# Nanobody substitutions against a DUF6504 domain-containing protein

The target is a DUF6504 domain-containing protein from Actinomycetota.

Target sequence: MVTLIEEPVDVSAVFRGGRLRPTAFLWRGRRYDIRRVLGTYRLLKGRYLELHYSVMSDNPEVYELRFSTEGMSWSLVRVHSEG

Starting nanobody, numbered sequentially along the chain: QVQLQESGGGLVQAGGSLRLSCAASGTTGRILAMGWYRQAPGKEREFVAAIYDDGDTDYADSVKGRFTISRDNAKNTVYLQMNSLKPEDTAVYYCAVFTRNRPTGIYGLYWGQGTQVTVSS

The two are predicted to dock like this:
Amino acid sequence: MVTLIEEPVDVSAVFRGGRLRPTAFLWRGRRYDIRRVLGTYRLLKGRYLELHYSVMSDNPEVYELRFSTEGMSWSLVRVHSEG
Amino acid sequence: QVQLQESGGGLVQAGGSLRLSCAASGTTGRILAMGWYRQAPGKEREFVAAIYDDGDTDYADSVKGRFTISRDNAKNTVYLQMNSLKPEDTAVYYCAVFTRNRPTGIYGLYWGQGTQVTVSS
Repeated sequence: MVTLIEEPVDVSAVFRGGRLRPTAFLWRGRRYDIRRVLGTYRLLKGRYLELHYSVMSDNPEVYELRFSTEGMSWSLVRVHSEG
Repeated sequence: QVQLQESGGGLVQAGGSLRLSCAASGTTGRILAMGWYRQAPGKEREFVAAIYDDGDTDYADSVKGRFTISRDNAKNTVYLQMNSLKPEDTAVYYCAVFTRNRPTGIYGLYWGQGTQVTVSS
């Protein structure tokens, strides 16, 4: 099941080997520590780049985060869940 | 259809060991991660351990140094070696498999039926 969210979130991130990597996010008052980035992709929206990260946390779901260079901001785009 | 066959649960004394197994079949995409979650009575299901498609591993802090996750790629089977078991480890243990369906790009999350682990004091 895929649920569209499209909400701003706070994200902790690091640069490692010259690549931006999220490490945790805060969504609806709850902290999600990122165990693994399962996949990434990039989109060009006009002259701005959007970086997408599909991440695994302690919860049994996959969270898709987006970093937009237009606003230098993070959003939770969608959640992939069981079934 | 993805099928998960779990085994290895049971009753054991504190300080003892158990080894859980979970065999995955019927996968239609790339397996990105295999792992274990657990649920104790009156508690939410919590992460225990995972092994990823590059062989990297991850553990909950409460089990680090006592539990070891491993995988047999040829059999699509994940194992959890549980040593130095404590009564607090008593729970139903669930195998979890994370996939990515290549044609659709959608992530799949699959669960086993659960196996009871009981650690007596």

All structures and binding outcomes here are computational predictions, and none comes from an assay.

## L to F at position 32 and F to G at position 98

This candidate changes the binder's CDR1 and CDR3, and is expected to be a weaker binder than the starting sequence. F32 keeps the old contact with target L38 and also reaches M56. Glycine at 98, however, gives up the ring that lay against target M56 and V62. Uncovering that hydrophobic patch is a plausible cost, although the paired substitutions cannot be judged separately.

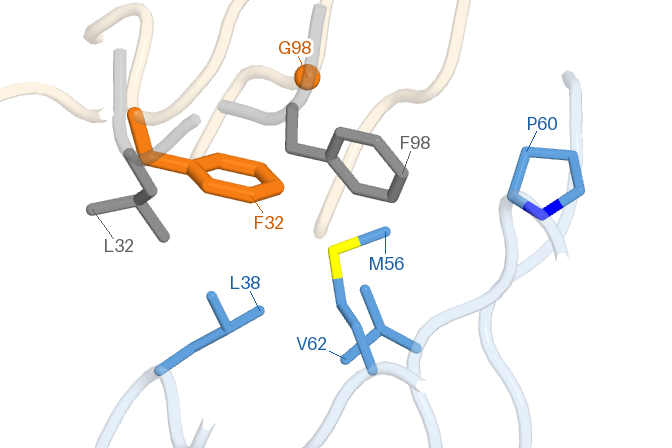
L to F at 32 and F to G at 98 near target L38, M56, P60 and V62, with old side chains gray, new ones orange and target residues blue. Here and below, any dashes link polar atoms that lie close in one sampled model; the description keeps to bonds found in a majority of the models.

## D to E at position 53

Predicted affinity is essentially unchanged, and the parent sequence stays. Binder D53, in CDR2, forms a salt bridge with target R36, whereas the longer glutamate finds no lasting partner. Binder D54 and D56 still pair with that arginine, which may make this bridge dispensable.

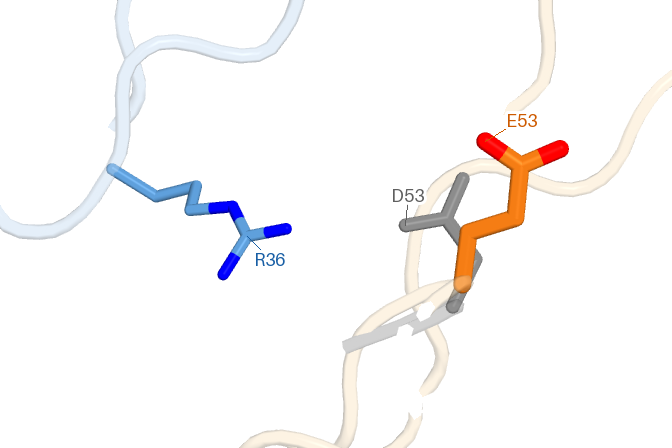
D to E at 53, with target R36.

## D to Q at position 58

The substitution is predicted to be very harmful. Binder D58, in CDR2, rests against target R35 and forms a salt bridge with it. With glutamine, the nanobody cannot be placed reliably on the target. Glutamine is longer and uncharged, so the result suggests that a short acidic side chain beside R35 helps anchor the complex.

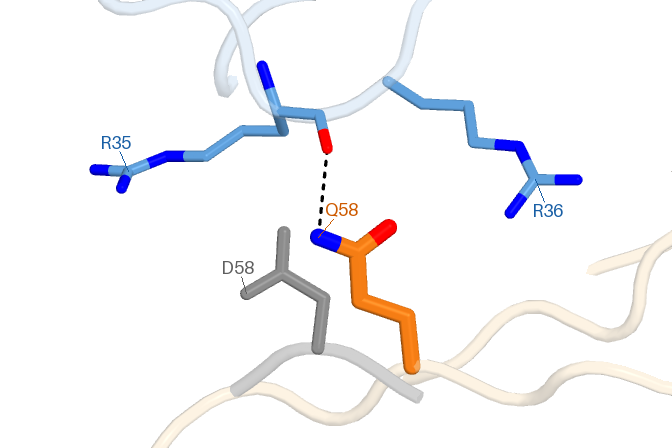
D to Q at 58, with target R35 and R36.

## Y to N at position 52 and D to N at position 58

The candidate scores below the parent sequence. In the parent, binder Y52 lies against target R36 and M56, and binder D58 pairs with R35. With both the ring and the charge removed from CDR2, the nanobody docks differently: N52 meets target Y48, and N58 hydrogen-bonds to the backbone of target G71. Either substitution, or both, could drive the move.

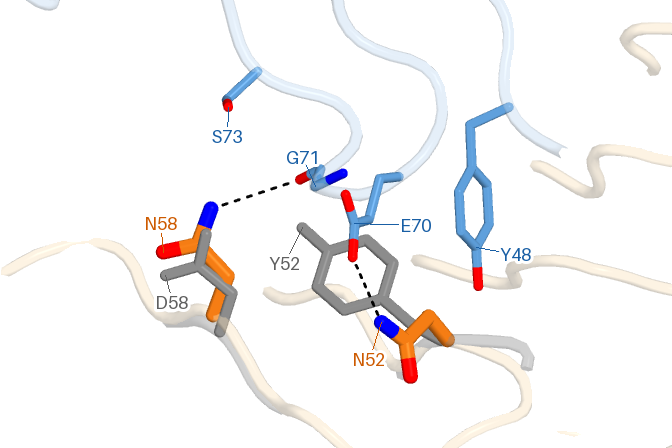
Y to N at 52 and D to N at 58, with the old binder laid onto the new pose near target Y48, E70, G71 and S73.

## D to P at position 56

Predicted affinity is lower. The salt bridge from binder D56 to target R36 gives way to a glancing contact, and framework F47 loses touch with target M56. Proline removes a charge and also restricts the CDR2 backbone, and either effect could explain the decline.

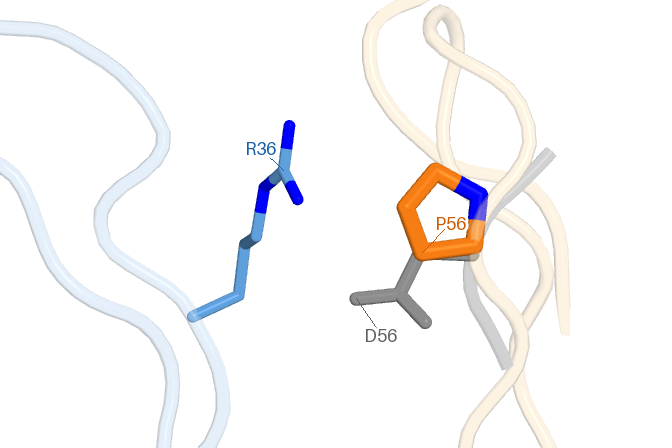
D to P at 56, with target R36.

## F to Y at position 98

This CDR3 substitution is predicted to be helpful, and the candidate becomes the parent sequence. Tyrosine preserves the phenylalanine's contacts with target M56 and V62, extends them to P60, and hydrogen-bonds to the P60 backbone. The added hydroxyl seems to find a polar partner at the edge of the patch while the ring keeps covering it.

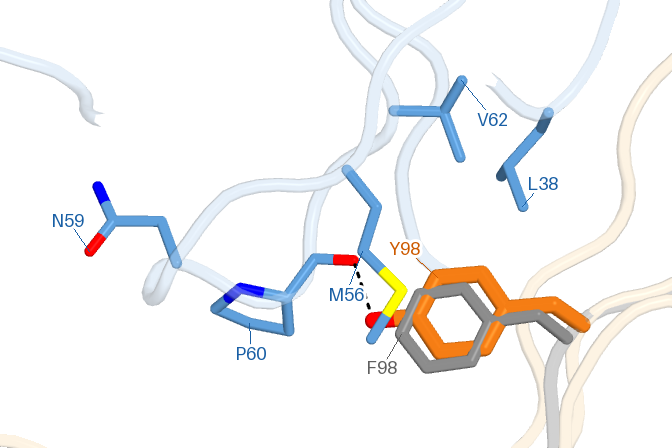
F to Y at 98, with target L38, M56, N59, P60 and V62.

## Y to F at position 107

The candidate scores level with the parent sequence, so Y107 stays. This CDR3 tyrosine lies against target L38, S54, V62 and H80, and phenylalanine keeps all of these except L38. Unlike at position 98, the hydroxyl appears to add little here.

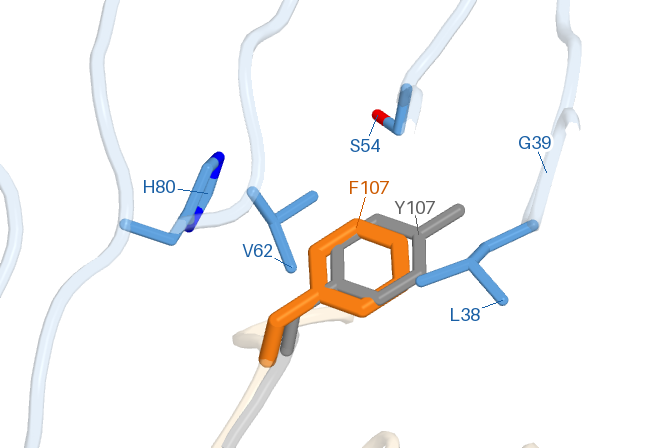
Y to F at 107, with target L38, G39, S54, V62 and H80.

## Y to S at position 107

Serine is expected to give a weaker binder. Of the surface the tyrosine covered, it only grazes target H80. The nanobody shifts, separating binder L32 from target L38, D53 from R36 and Y98 from M56. Framework R45 gains a salt bridge with target E82, evidently without making up the loss. Since phenylalanine is tolerated, the ring is probably what holds this part of CDR3 in place.

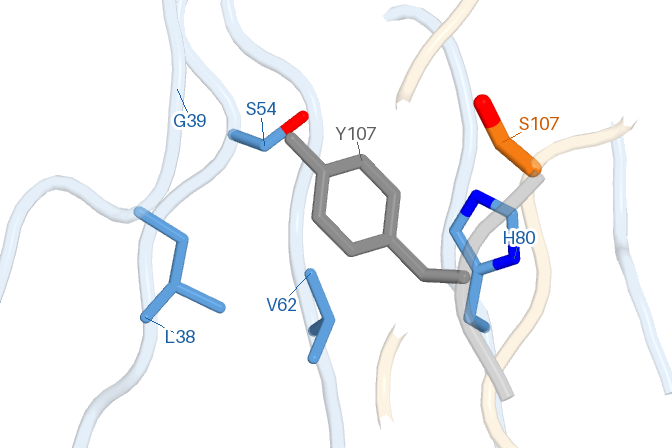
Y to S at 107, with target L38, G39, S54, V62 and H80.

## A to P at position 50 and D to N at position 53

Together, these substitutions are predicted to be very harmful. Binder A50 only brushes target M56 in the parent, while D53 pairs with R36. The candidate has no dependable binding arrangement. Because glutamate at 53 loses the bridge harmlessly, proline distorting the strand leading into the CDR2 turn is a reasonable suspect, but the lost charge may also matter.

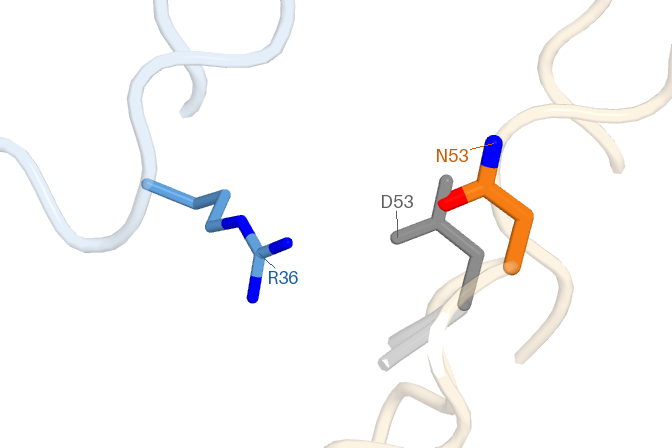
D to N at 53, with target R36.

## D to P at position 54

Predicted affinity is much lower. Binder D54 forms a salt bridge with target R36, and with proline in its place the model cannot settle on a bound position. Beyond removing the acid, proline may deform the turn that presents the neighboring aspartates to R36.

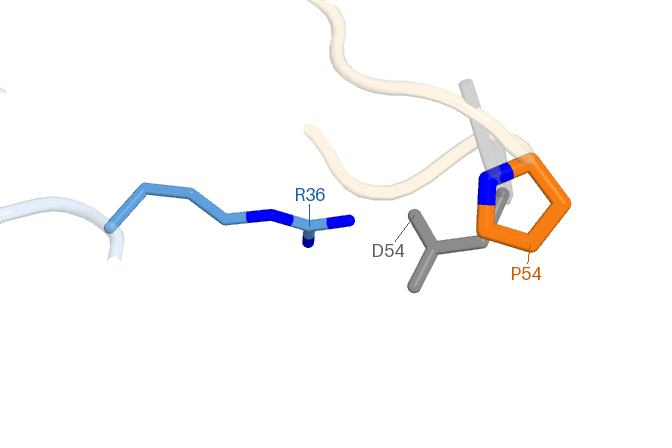
D to P at 54 beside target R36, with the variant laid onto the earlier design's pose.

## G to R at position 105 and G to S at position 108

The candidate scores above the parent sequence, and both CDR3 substitutions are carried forward. Neither glycine has a persistent contact with the target. R105 now lies against target Y41, a pairing that suits arginine's long chain and flat, charged tip. S108 makes no lasting contact, though it could steady the loop by reducing backbone freedom. The gain cannot be assigned to either one alone.

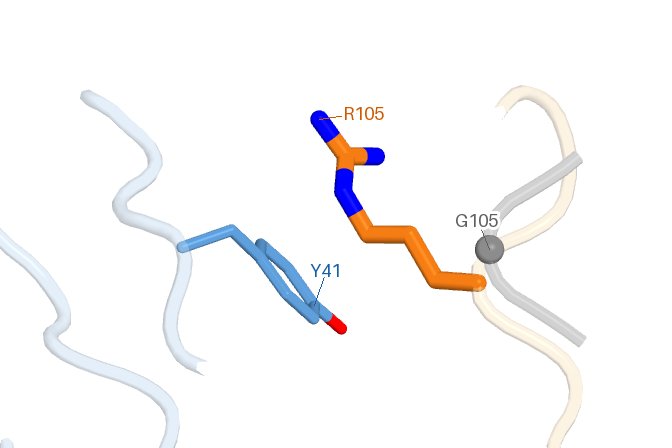
G to R at 105, with target Y41.

## Y to N at position 98

The substitution is predicted to be harmless but brings no gain, so Y98 is retained. Asparagine loses the side-chain packing with target P60 and V62, and binder Y52 loses its contact with target M56. Yet N98 still touches M56 and hydrogen-bonds to the P60 backbone. That bond, shared by tyrosine and asparagine but unavailable to the phenylalanine side chain, may matter more than the ring itself.

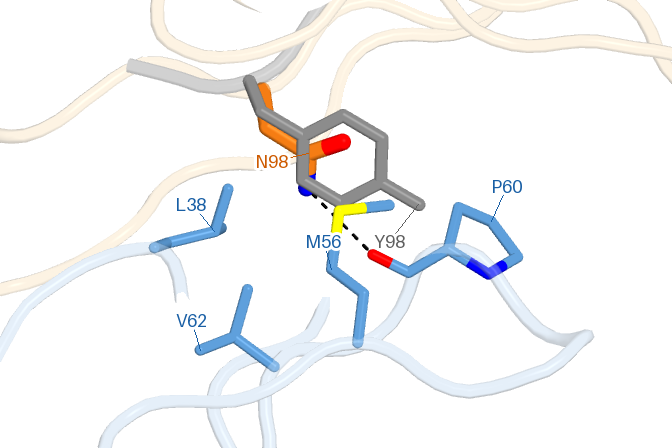
Y to N at 98, with target L38, M56, P60 and V62.

## Y to L at position 52

This candidate is expected to be a much weaker binder. Leucine still touches target R36 but no longer reaches M56. The surrounding CDR2 contacts also rearrange: binder D53 and D54 lose their salt bridges to R36, while binder D58 gains one and loses its packing against R35. The previous candidate tolerates losing the M56 contact, so the larger cost is probably this disturbed network, which the flat tyrosine ring may help organize.

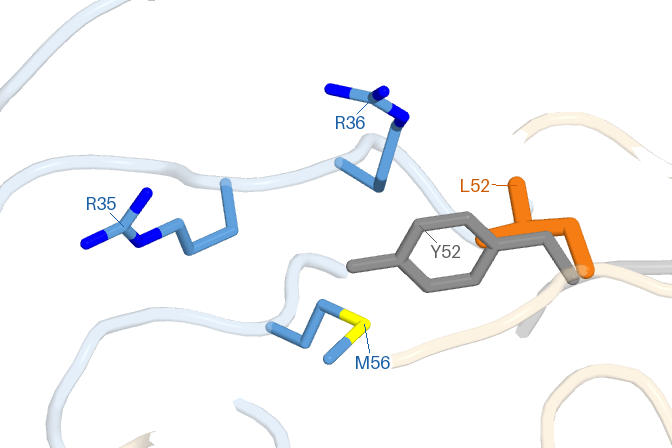
Y to L at 52, with target R35, R36 and M56.

## Y to P at position 52 and R to E at position 100

The pair scores far below the parent sequence. P52 touches target R36 but not M56, and the bridge from binder D53 to R36 disappears. In CDR3, R100 hydrogen-bonds to the backbone of target L38, whereas E100 makes no stable contact, and binder I106 also leaves target V2. The result fits a need for tyrosine at 52, although the charge reversal may contribute.

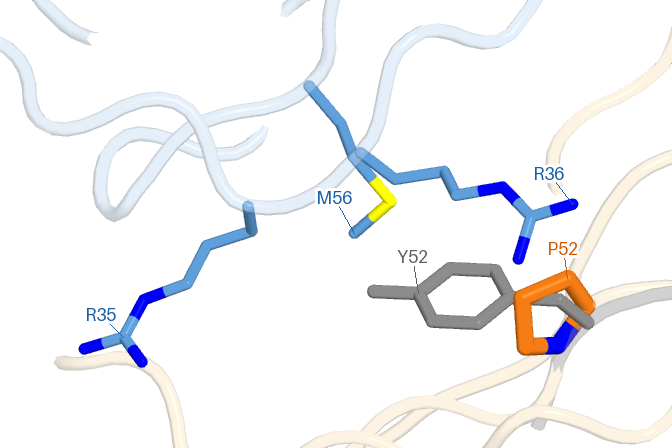
Y to P at 52, with target R35, R36 and M56.

## L to I at position 109

Predicted affinity is higher, and this candidate becomes the parent sequence. Binder L109, in CDR3, sits against target P60, while isoleucine contacts E61 and S81 instead. Branching closer to the backbone may fit this surface better or steady the loop, but the exchange of contacts does not clearly explain the gain.

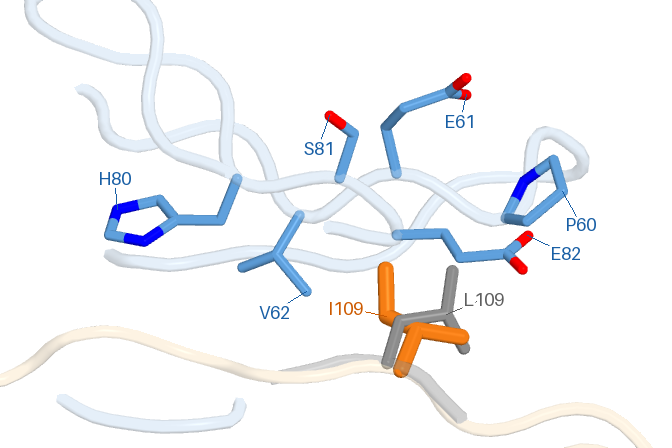
L to I at 109, with target P60, E61, V62, H80, S81 and E82.

## L to F at position 32 and Y to R at position 107

The combination is predicted to be very harmful. In the parent, binder L32 and Y107 both touch target L38, and Y107 also covers S54, V62 and H80, with a backbone hydrogen bond to H80. No reliable complex emerges for the candidate. A flexible, charged arginine is probably a poor replacement for the ring, though F32 may share the blame, having appeared only in candidates that score lower.

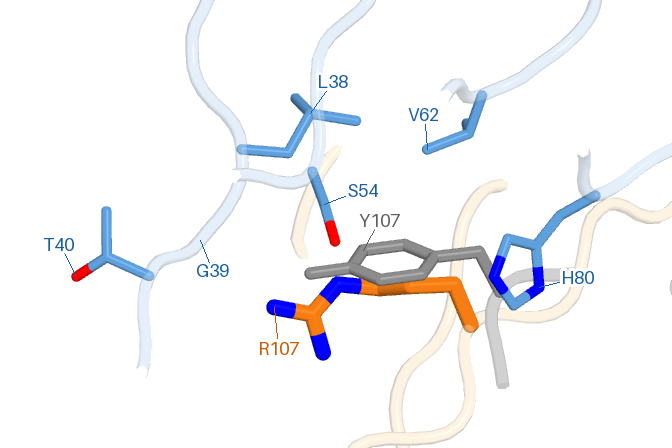
Y to R at 107, with target L38, G39, T40, S54, V62 and H80.

## Y to E at position 59

Predicted affinity is about the same, and the parent sequence is kept. Binder Y59, in CDR2, hydrogen-bonds to target R35 through its backbone, while E59 makes only faint contact with R35. The new acid gains no salt bridge, suggesting that this side chain is poorly placed to engage the target.

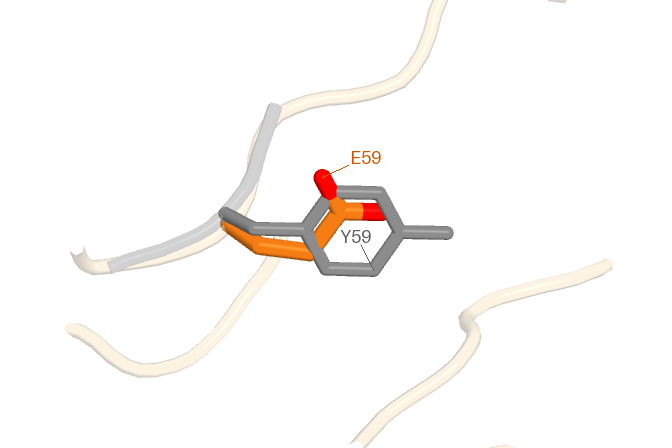
Y to E at 59, with no target residue close enough to be drawn.

## Y to P at position 52 and R to K at position 100

A much weaker binder is expected. P52 again touches target R36 without M56, binder D53 loses its bridge to R36, and Y59 loses its backbone bond to R35. Binder R100 only skims target L38 and G39 in this parent, and K100 has no consistent contact. Keeping the positive charge at 100 does not rescue the proline design, which points toward position 52 without isolating it.

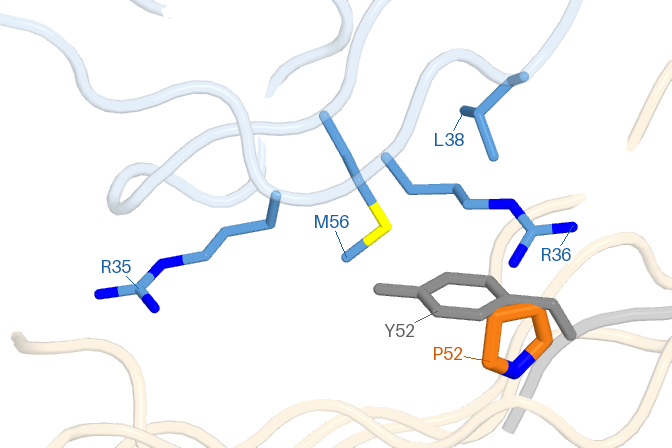
Y to P at 52, with target R35, R36, L38 and M56.

## The final design and what the target favors

The best design carries F to Y at position 98, G to R at position 105, G to S at position 108 and L to I at position 109, all in CDR3. It scores far above the starting nanobody, and its interface is predicted with confidence.

Final sequence: QVQLQESGGGLVQAGGSLRLSCAASGTTGRILAMGWYRQAPGKEREFVAAIYDDGDTDYADSVKGRFTISRDNAKNTVYLQMNSLKPEDTAVYYCAVYTRNRPTRIYSIYWGQGTQVTVSS

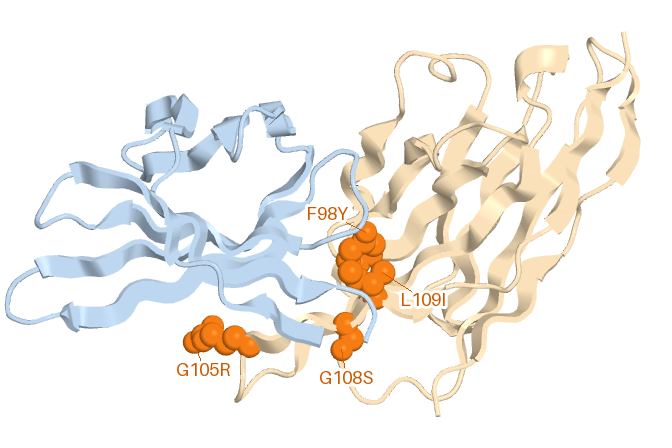
The whole final complex, with the target pale blue, the binder pale orange and side chains that differ from the start as orange spheres.

The predictions favor an acidic CDR2 facing target R35 and R36. Binder D58 pairs with R35, while D53, D54 and D56 gather around R36, with the bridge from D53 apparently dispensable. Tyrosine is preferred at binder position 52, against target R36 and M56. Position 59 tolerates glutamate.

In CDR3, the predictions favor an aromatic ring at 107 to cover target V62, S54 and H80, and a side chain at 98, tyrosine or asparagine, that touches target M56 and hydrogen-bonds to the P60 backbone. Isoleucine is preferred to leucine at 109, beside target E61 and S81. R105, against target Y41, is supported together with S108. Framework Y37, F47 and W111 also contact the target, but their importance is untested.

The predictions argue against proline in the CDR2 turn, neutralizing binder D58, and removing the ring at binder position 52 or 107. Glycine at 98 and phenylalanine at 32 also warrant caution, although each appears only alongside another substitution.